A lysine on a loop of the Surfeit locus protein from Actinidia offers a positive charge beside a patch of leucine, isoleucine and proline side chains. This protein is the target, and the binder is a nanobody. All structures and binding effects described here are inferred by computation, not observed in experiments.

Target sequence: MGKKGVKGGGATNDKEGKNLLGQPSFKELENGRFKCVEMGHEVPYHAKDLYANPKHCRLGLIDAAVARNQPPLNMFLPNPLSSSKLICKLTGDTVNKSEEHIWKHINGKTFLQYVREKGS

Starting nanobody: EVQLVESGGGQVETGGSLRLSCQASGSISSIDDMAWFRQRPGKEREFVATINIRNGLRTYGSSVKGRFTISRDNAKSTVYLQMNSLKPEDTAVYYCYAYRGYDESWGQGTQVTVSS

In silico complex, binder last:
Amino acid sequence: MGKKGVKGGGATNDKEGKNLLGQPSFKELENGRFKCVEMGHEVPYHAKDLYANPKHCRLGLIDAAVARNQPPLNMFLPNPLSSSKLICKLTGDTVNKSEEHIWKHINGKTFLQYVREKGS
Amino acid sequence: EVQLVESGGGQVETGGSLRLSCQASGSISSIDDMAWFRQRPGKEREFVATINIRNGLRTYGSSVKGRFTISRDNAKSTVYLQMNSLKPEDTAVYYCYAYRGYDESWGQGTQVTVSS
């Protein structure tokens, strides 16, 4: 029984895109606190893990990735009509703003077909 | 700061065509994408079309695919929406939209009315 399964045991959020964007980045400040690069919040050292898991952090990571044009979020436009949705720039589909829905979309048959047709 | 000015709206009969224009001005060099949205009577605003300013990638909402074409004239900083085979259901206020990372801009909207 290999540990090579596609299900990431140590990162349960990796399954089906739950941790698609990984952890927030932190910059250590002079006072020993840490500043989240993506969202600007300051947290004490011991709270970094608690900060990273709530849905508001995951949404903030998505927003930052879209704004910074970070792959794979460079394929999405914020939906200005709904803070809970994105527009796929390749397919025109509206996608729920969650790592799981984004992962499912970019691994979906329709999206992959468009990628093949756009291939340089 | 980006300003967007739409033009080209009006009345047209079913089956007709219109071309909308959206001219961007101000700090336009940082725009990543421009788009058209619309709000039909009694409906929420909805996505129509988008174009990536840098690489030309275009996509459309399903209700307009095959009938509408988005395009850009880089020299005029203008995006167009060519609307063909218009239906009464296309009656709406059409809004231009620009996205430039942490910032976005909307135009004032232009009315399109398709009579039966």

Numbering runs sequentially along each chain and follows no antibody scheme. At the start, binder Asp33 forms a salt bridge with that lysine, target Lys89, while binder Leu57 and Thr59 in CDR2 lie against its loop. The binder's framework residues Phe37, Arg45, Phe47 and Trp106 cover target Pro80, Leu81 and Ile87, and its CDR3 tyrosines reach from there to target Val66 and Ala67.

Every mutation is in the binder. Each design is made from, and compared with, the parent sequence, meaning the best one so far.

## Design 1

What follows from mutating asparagine 52 to aspartate and glycine 101 to isoleucine?

Result: The design ranks better and becomes the parent sequence. Asn52 only grazes target Lys89, whereas Asp52 forms a salt bridge with it. Ile101 rests on target Ala67, although binder Tyr99 and Tyr102 lose their contacts there. Charge pairing plausibly helps, but the mutations are not tested separately.

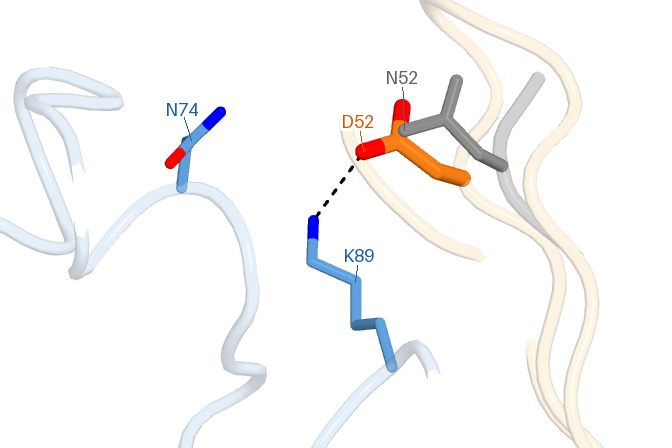
Asparagine 52 to aspartate near target Asn74 and Lys89, with the old side chain gray, the new one orange and target residues blue. Dashes in these pictures mark polar contacts in a single prediction; the text follows the consensus of the predictions, so the two can differ.

## Design 2

How does the binder fare with arginine 58 to glutamine and threonine 59 to aspartate?

Result: It ranks far worse. In the parent sequence, Arg58 hardly meets the target, while Thr59 hydrogen-bonds to the backbone of target Leu90 and Gly92. The variant cannot be placed reliably, so its contacts are unknown. A carboxylate facing backbone oxygens is one possible cause.

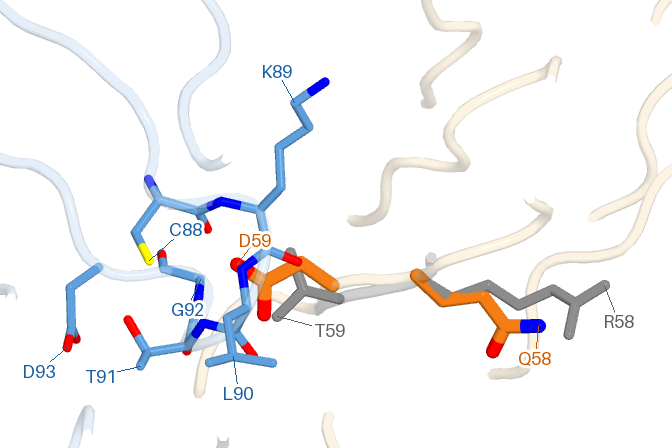
Arginine 58 to glutamine and threonine 59 to aspartate, overlaid on the parent's pose beside target Cys88 through Asp93.

## Design 3

What is the effect of tyrosine 97 to arginine with glutamate 104 to leucine?

Result: The pair is expected to reduce affinity. Arg97 still lies against target Pro80, but Leu104 gives up the glutamate's faint contact there, and binder Ile101 leaves target Ala67. Aromatic rings stack well on proline, which arginine may imitate poorly.

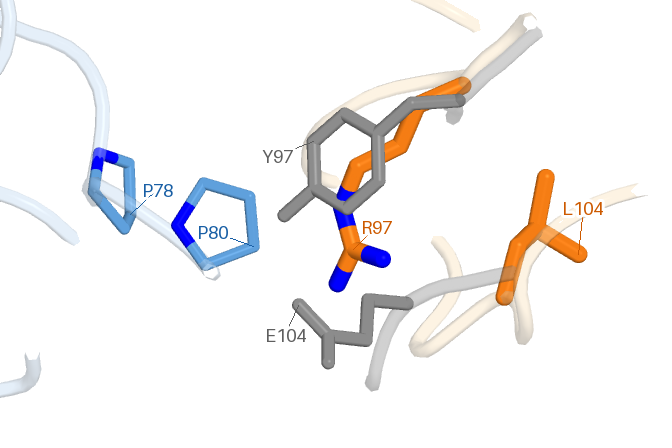
Tyrosine 97 to arginine and glutamate 104 to leucine, with target Pro78 and Pro80.

## Design 4

Where does a design with threonine 59 to proline and tyrosine 99 to phenylalanine rank?

Result: Far lower than the parent sequence. Phe99 keeps the tyrosine's contacts with target Leu77 and Pro78. Pro59 stays against target Lys89 and Gly92, but the hydrogen bonds to the target backbone disappear. Proline has neither a hydroxyl nor an amide hydrogen and can distort a strand, making it the likelier cause.

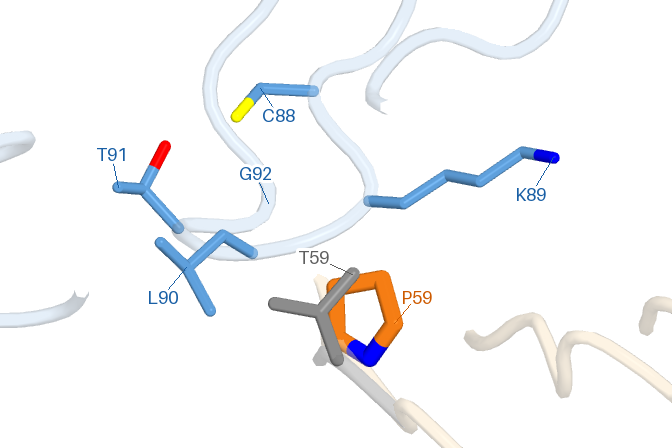
Threonine 59 to proline beside target Cys88 through Gly92.

## Design 5

What happens on mutating aspartate 52 to tyrosine and threonine 59 to serine?

Result: This is a predicted loss. Tyr52 only brushes target Asn69 and Lys89, so the aspartate's salt bridge is gone. Ser59 still bonds to the target backbone, now at Cys88 and Lys89. The missing charge seems the more probable explanation.

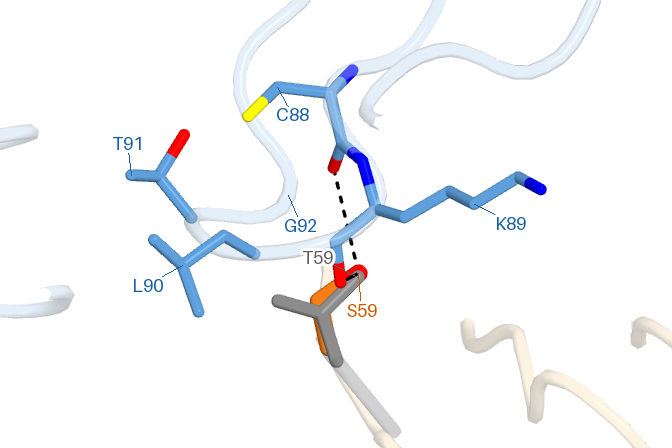
Threonine 59 to serine alongside target Cys88 through Gly92.

## Design 6

How do aspartate 33 to glutamate and tyrosine 99 to tryptophan affect the binder?

Result: It is predicted to bind much worse. The parent sequence has Asp33 paired with target Lys89 and Tyr99 resting on target Leu77 and Pro78. Both replacements are larger and might crowd this area, but no dependable model of the complex emerges to show it.

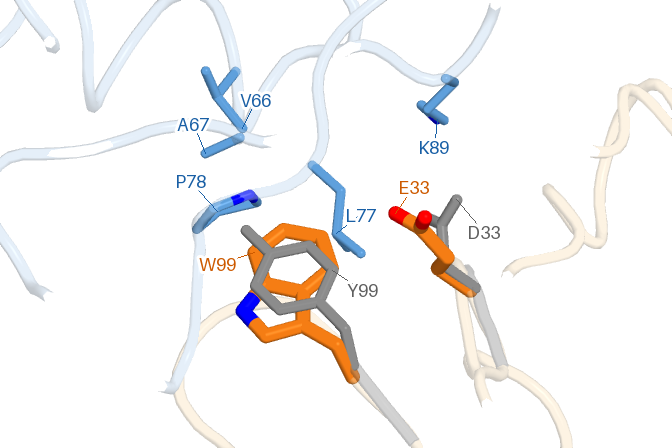
Aspartate 33 to glutamate and tyrosine 99 to tryptophan, overlaid on the parent's pose near target Leu77, Pro78 and Lys89.

## Design 7

What comes of aspartate 52 to asparagine together with isoleucine 101 to asparagine?

Result: A large predicted loss. The mutations remove a charge that pairs with target Lys89 and a nonpolar group that touches target Ala67. The variant's placement is too uncertain to show which matters more.

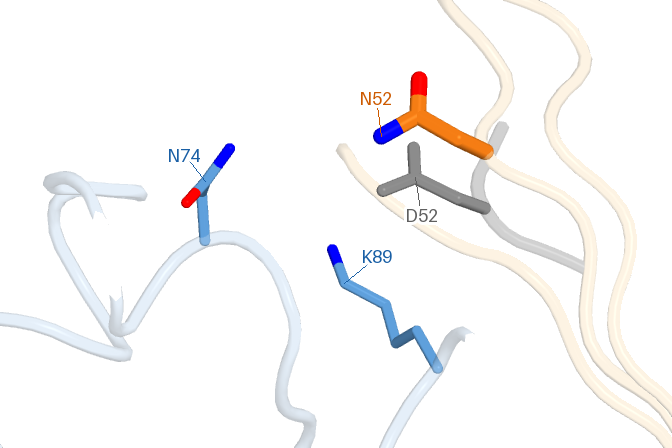
Aspartate 52 to asparagine near target Asn74 and Lys89.

## Design 8

What does threonine 59 to serine do by itself?

Result: It is expected to enhance affinity, and Ser59 joins the parent sequence. The hydrogen bonds shift from the backbone of target Leu90 and Gly92 to that of Cys88 and Lys89, and binder Leu57 regains contact with target Leu90. Shedding a methyl group may let the residue sit more comfortably against the loop. This also points to Tyr52 as the liability in design 5.

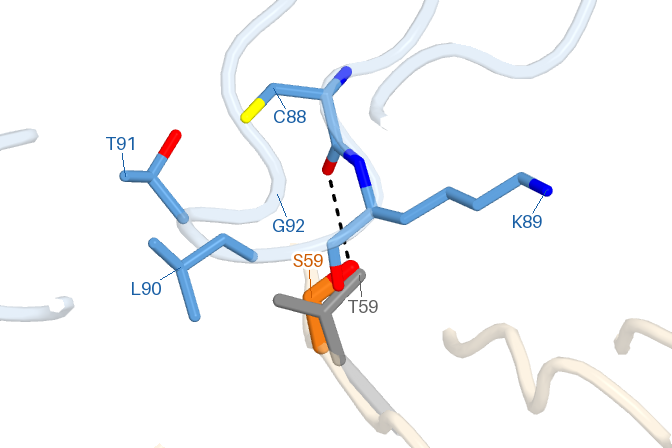
Threonine 59 to serine, with target Cys88 through Gly92.

## Design 9

How does the ranking respond to leucine 57 to methionine and isoleucine 101 to glycine?

Result: The design ranks higher, and both mutations are carried forward. Met57 keeps the leucine's contacts with target Lys89 and Leu90 and also reaches target Met75. Gly101 largely lets go of target Ala67, while binder Tyr99 gains target Val66. Methionine's longer, flexible chain may suit this spot, though either mutation could be responsible.

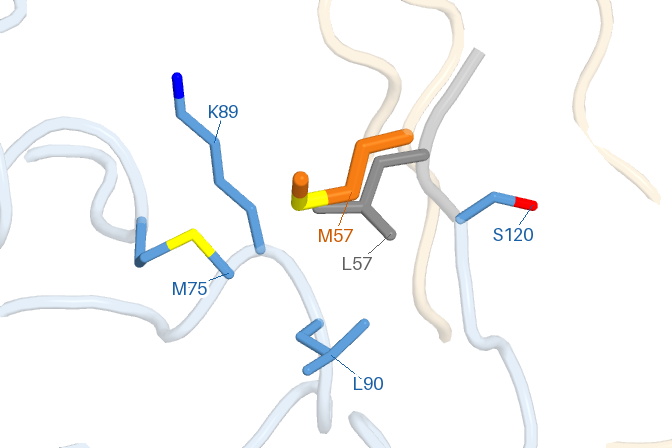
Leucine 57 to methionine among target Met75, Lys89, Leu90 and Ser120.

## Design 10

What if the mutations are aspartate 33 to glutamine and glycine 101 to tryptophan?

Result: The variant ranks far worse. Neutral glutamine cannot reproduce the salt bridge from Asp33 to target Lys89, and tryptophan adds considerable bulk near target Ala67. With no trustworthy bound arrangement to inspect, both explanations remain open.

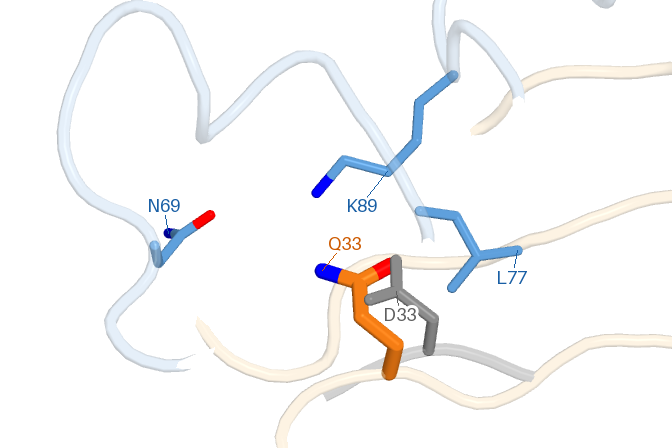
Aspartate 33 to glutamine near target Asn69, Leu77 and Lys89.

## Design 11

How does threonine 50 to glutamate compare with the parent sequence?

Result: It is predicted to bind worse. Thr50 skims target Leu77 and Lys89, while Glu50 presses against Lys89 without forming a salt bridge. Binder Ser59 also loses its bonds to the backbone of target Cys88 and Gly92. The longer side chain apparently disturbs the local fit without gaining a charge pair.

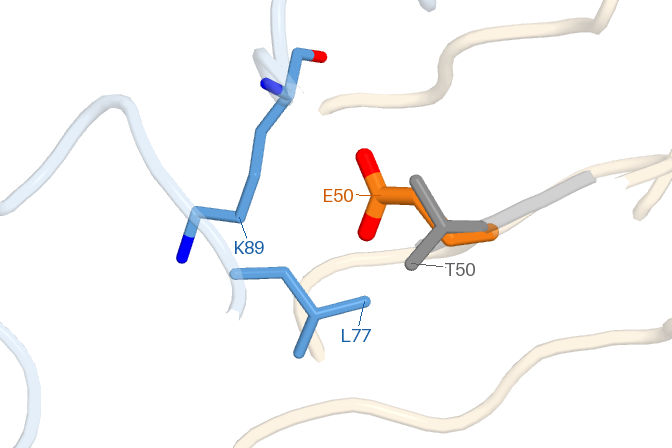
Threonine 50 to glutamate beside target Leu77 and Lys89.

## Design 12

What does serine 30 to arginine, in CDR1, do?

Result: The ranking is essentially unchanged. Neither side chain makes lasting contact with the target, which probably explains why the added size and charge matter so little.

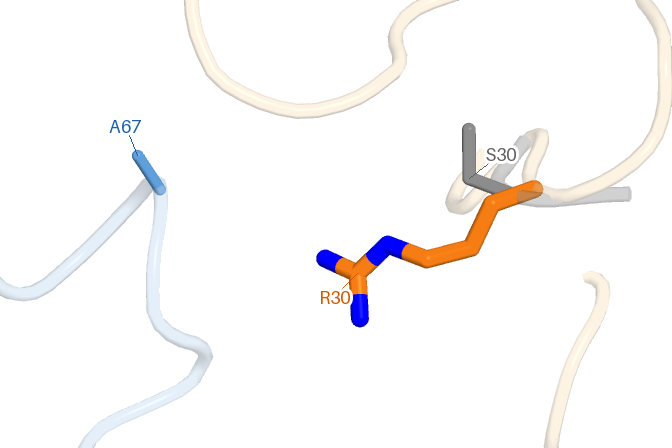
Serine 30 to arginine, with target Ala67.

## Design 13

And what of asparagine 55 to serine, in CDR2?

Result: This design ranks about level with the parent sequence and is not adopted. Although its CDR2 neighbours engage the target, position 55 has no consistent partner with either residue.

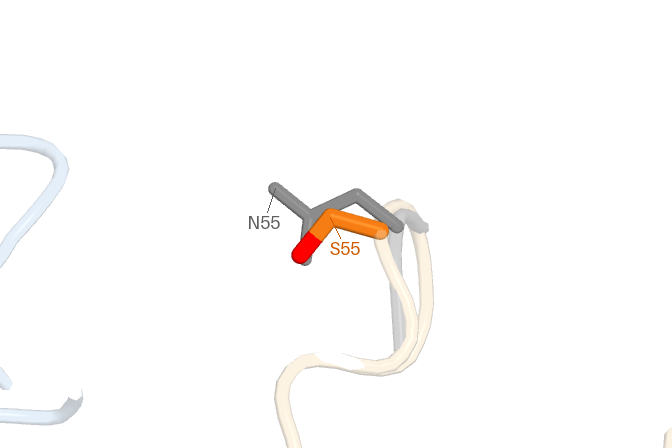
Asparagine 55 to serine, with no target residue near enough to draw.

## Design 14

What is predicted for aspartate 33 to phenylalanine plus aspartate 52 to asparagine?

Result: They are expected to reduce affinity sharply. Both aspartates form salt bridges with target Lys89 in the parent sequence, and neither replacement is charged. The modelled binder finds no convincing position, plausibly because the lysine has lost its partners.

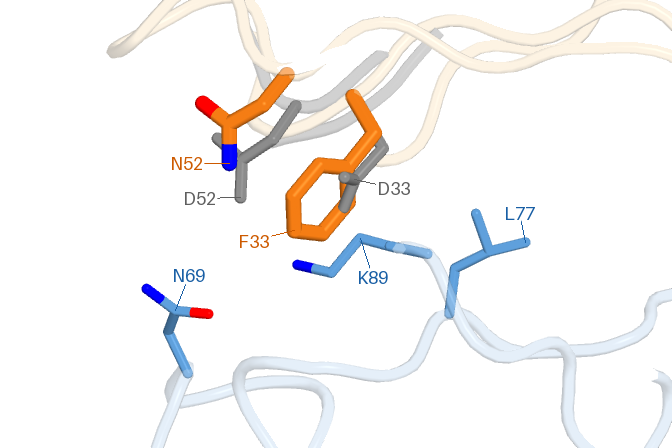
Aspartate 33 to phenylalanine and aspartate 52 to asparagine around target Asn69, Leu77 and Lys89.

## Design 15

Where do methionine 57 to tryptophan and serine 59 to glutamine leave the design?

Result: It ranks much lower. Trp57 retains target Met75 and Leu90 but loses Lys89. Gln59 bonds to the target backbone at Leu90 in place of Cys88, Lys89 and Gly92, and binder Phe47 parts from target Gly92. Together, the larger side chains may keep the loop from seating well.

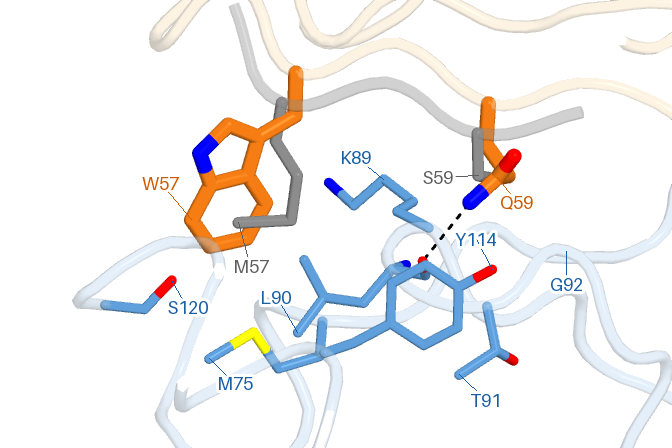
Methionine 57 to tryptophan and serine 59 to glutamine near target Met75 and Lys89 through Gly92.

## Design 16

What follows from tyrosine 97 to histidine alone?

Result: The design ranks worse. His97 still touches target Pro80, but nearby binder Tyr99 loses target Val66. A smaller, more polar ring may cover the proline less well and give CDR3 less support.

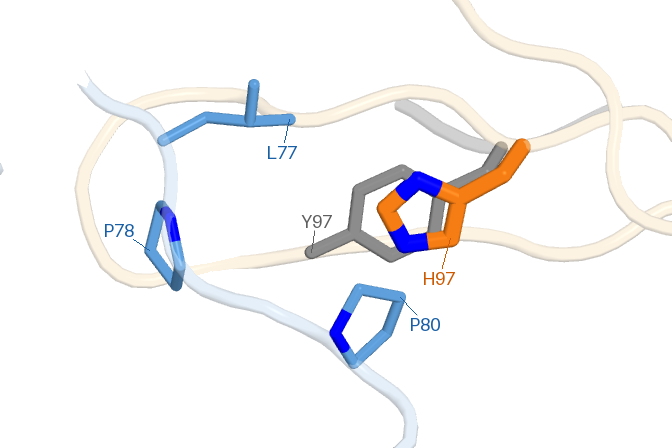
Tyrosine 97 to histidine beside target Leu77, Pro78 and Pro80.

## Design 17

How does the binder fare with serine 59 to alanine and glycine 101 to histidine?

Result: Predicted binding is about the same, and the parent sequence stays. Ala59 lacks the serine's bonds to the target backbone but nestles against target Lys89 and Leu90. His101, like glycine, scarcely reaches target Ala67. Unless the mutations offset each other, small size may matter more at position 59 than hydrogen bonding.

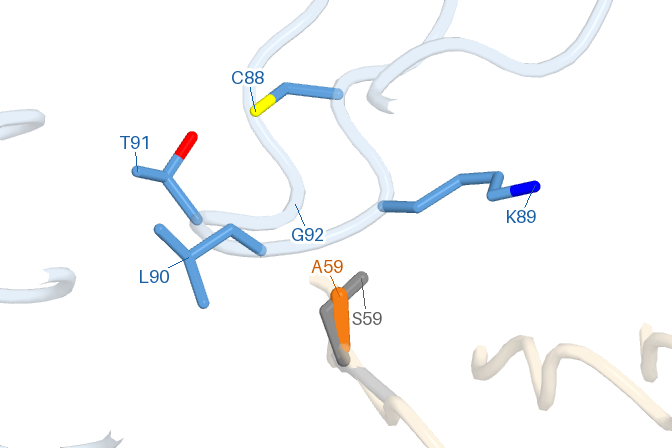
Serine 59 to alanine alongside target Cys88 through Gly92.

## Design 18

What is the effect of tyrosine 97 to glutamate with tyrosine 102 to arginine?

Result: The predicted loss is large. Glu97 sets a charged side chain against target Pro80 in place of a ring. Arg102 trades the tyrosine's contact with target Ala67 for a hydrogen bond to the backbone of target Glu38, and binder Arg54 loses target Asn69. A cost at position 97 would agree with designs 3 and 16, but Arg102 may contribute.

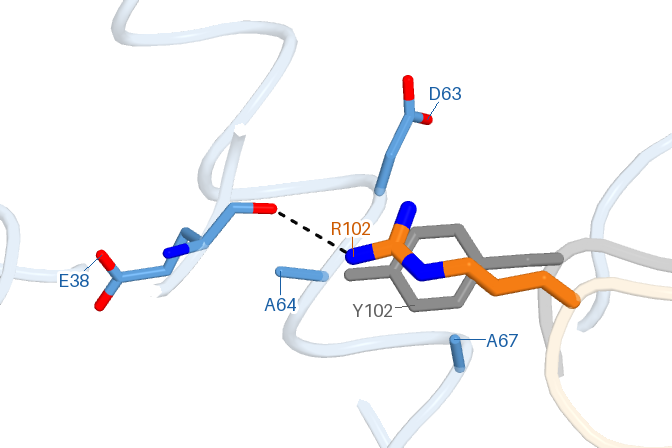
Tyrosine 102 to arginine near target Glu38, Asp63, Ala64 and Ala67.

## Design 19

What happens with aspartate 52 to asparagine and glycine 101 to asparagine?

Result: The variant is predicted to bind far worse. Asn52 forfeits the salt bridge to target Lys89, and binder Arg54 comes away from target Asn69. Position 101 remains in only marginal contact with target Ala67. Since asparagine is close to aspartate in shape, the lost charge is the likeliest cause, although it is not isolated.

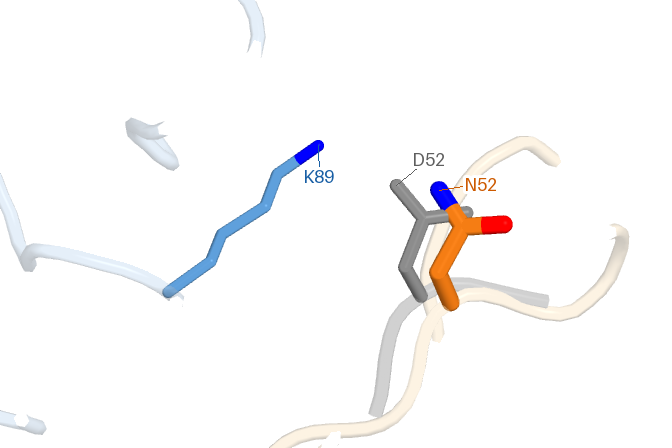
Aspartate 52 to asparagine beside target Lys89.

## What the target asks of a binder

Design 9 is the best overall. It carries asparagine 52 to aspartate, leucine 57 to methionine and threonine 59 to serine, with position 101 back at glycine. It ranks far better than the starting nanobody, and its interface is predicted with moderate confidence.

Final sequence: EVQLVESGGGQVETGGSLRLSCQASGSISSIDDMAWFRQRPGKEREFVATIDIRNGMRSYGSSVKGRFTISRDNAKSTVYLQMNSLKPEDTAVYYCYAYRGYDESWGQGTQVTVSS

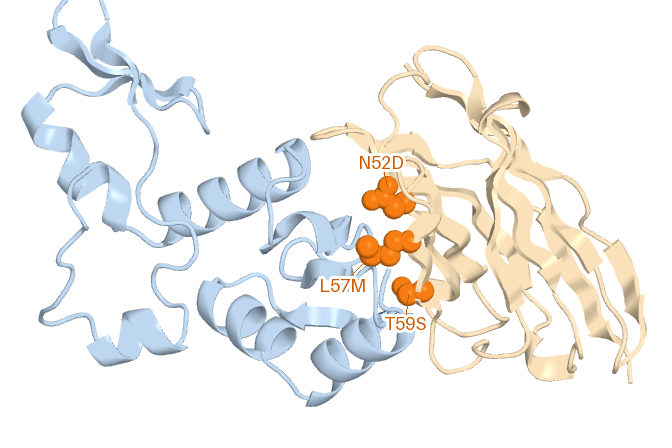
The whole final complex, with the target pale blue, the binder pale orange and side chains that differ from the start as orange spheres.

The predictions favor aspartates at binder positions 33 and 52, both paired with target Lys89. Every design that replaces either ranks lower, though each also carries another mutation. Along the lysine's loop, they favor a small residue at binder position 59, serine or perhaps alanine, and a flexible nonpolar one at 57, where methionine reaches target Met75.

On the neighbouring nonpolar patch, tyrosine is the preferred residue at binder position 97, against target Pro80. Binder Tyr99 and the framework residues Phe37, Phe47 and Trp106 cover more of this surface, although the framework contacts go untested. Binder positions 30 and 55 appear tolerant, and 101 needs no side chain.

The predictions argue against neutralizing the aspartates, adding glutamate at position 50, placing proline, aspartate or a long side chain at 59, combining bulky residues at 57 and 59, and exchanging Tyr97 for a smaller ring or a charge.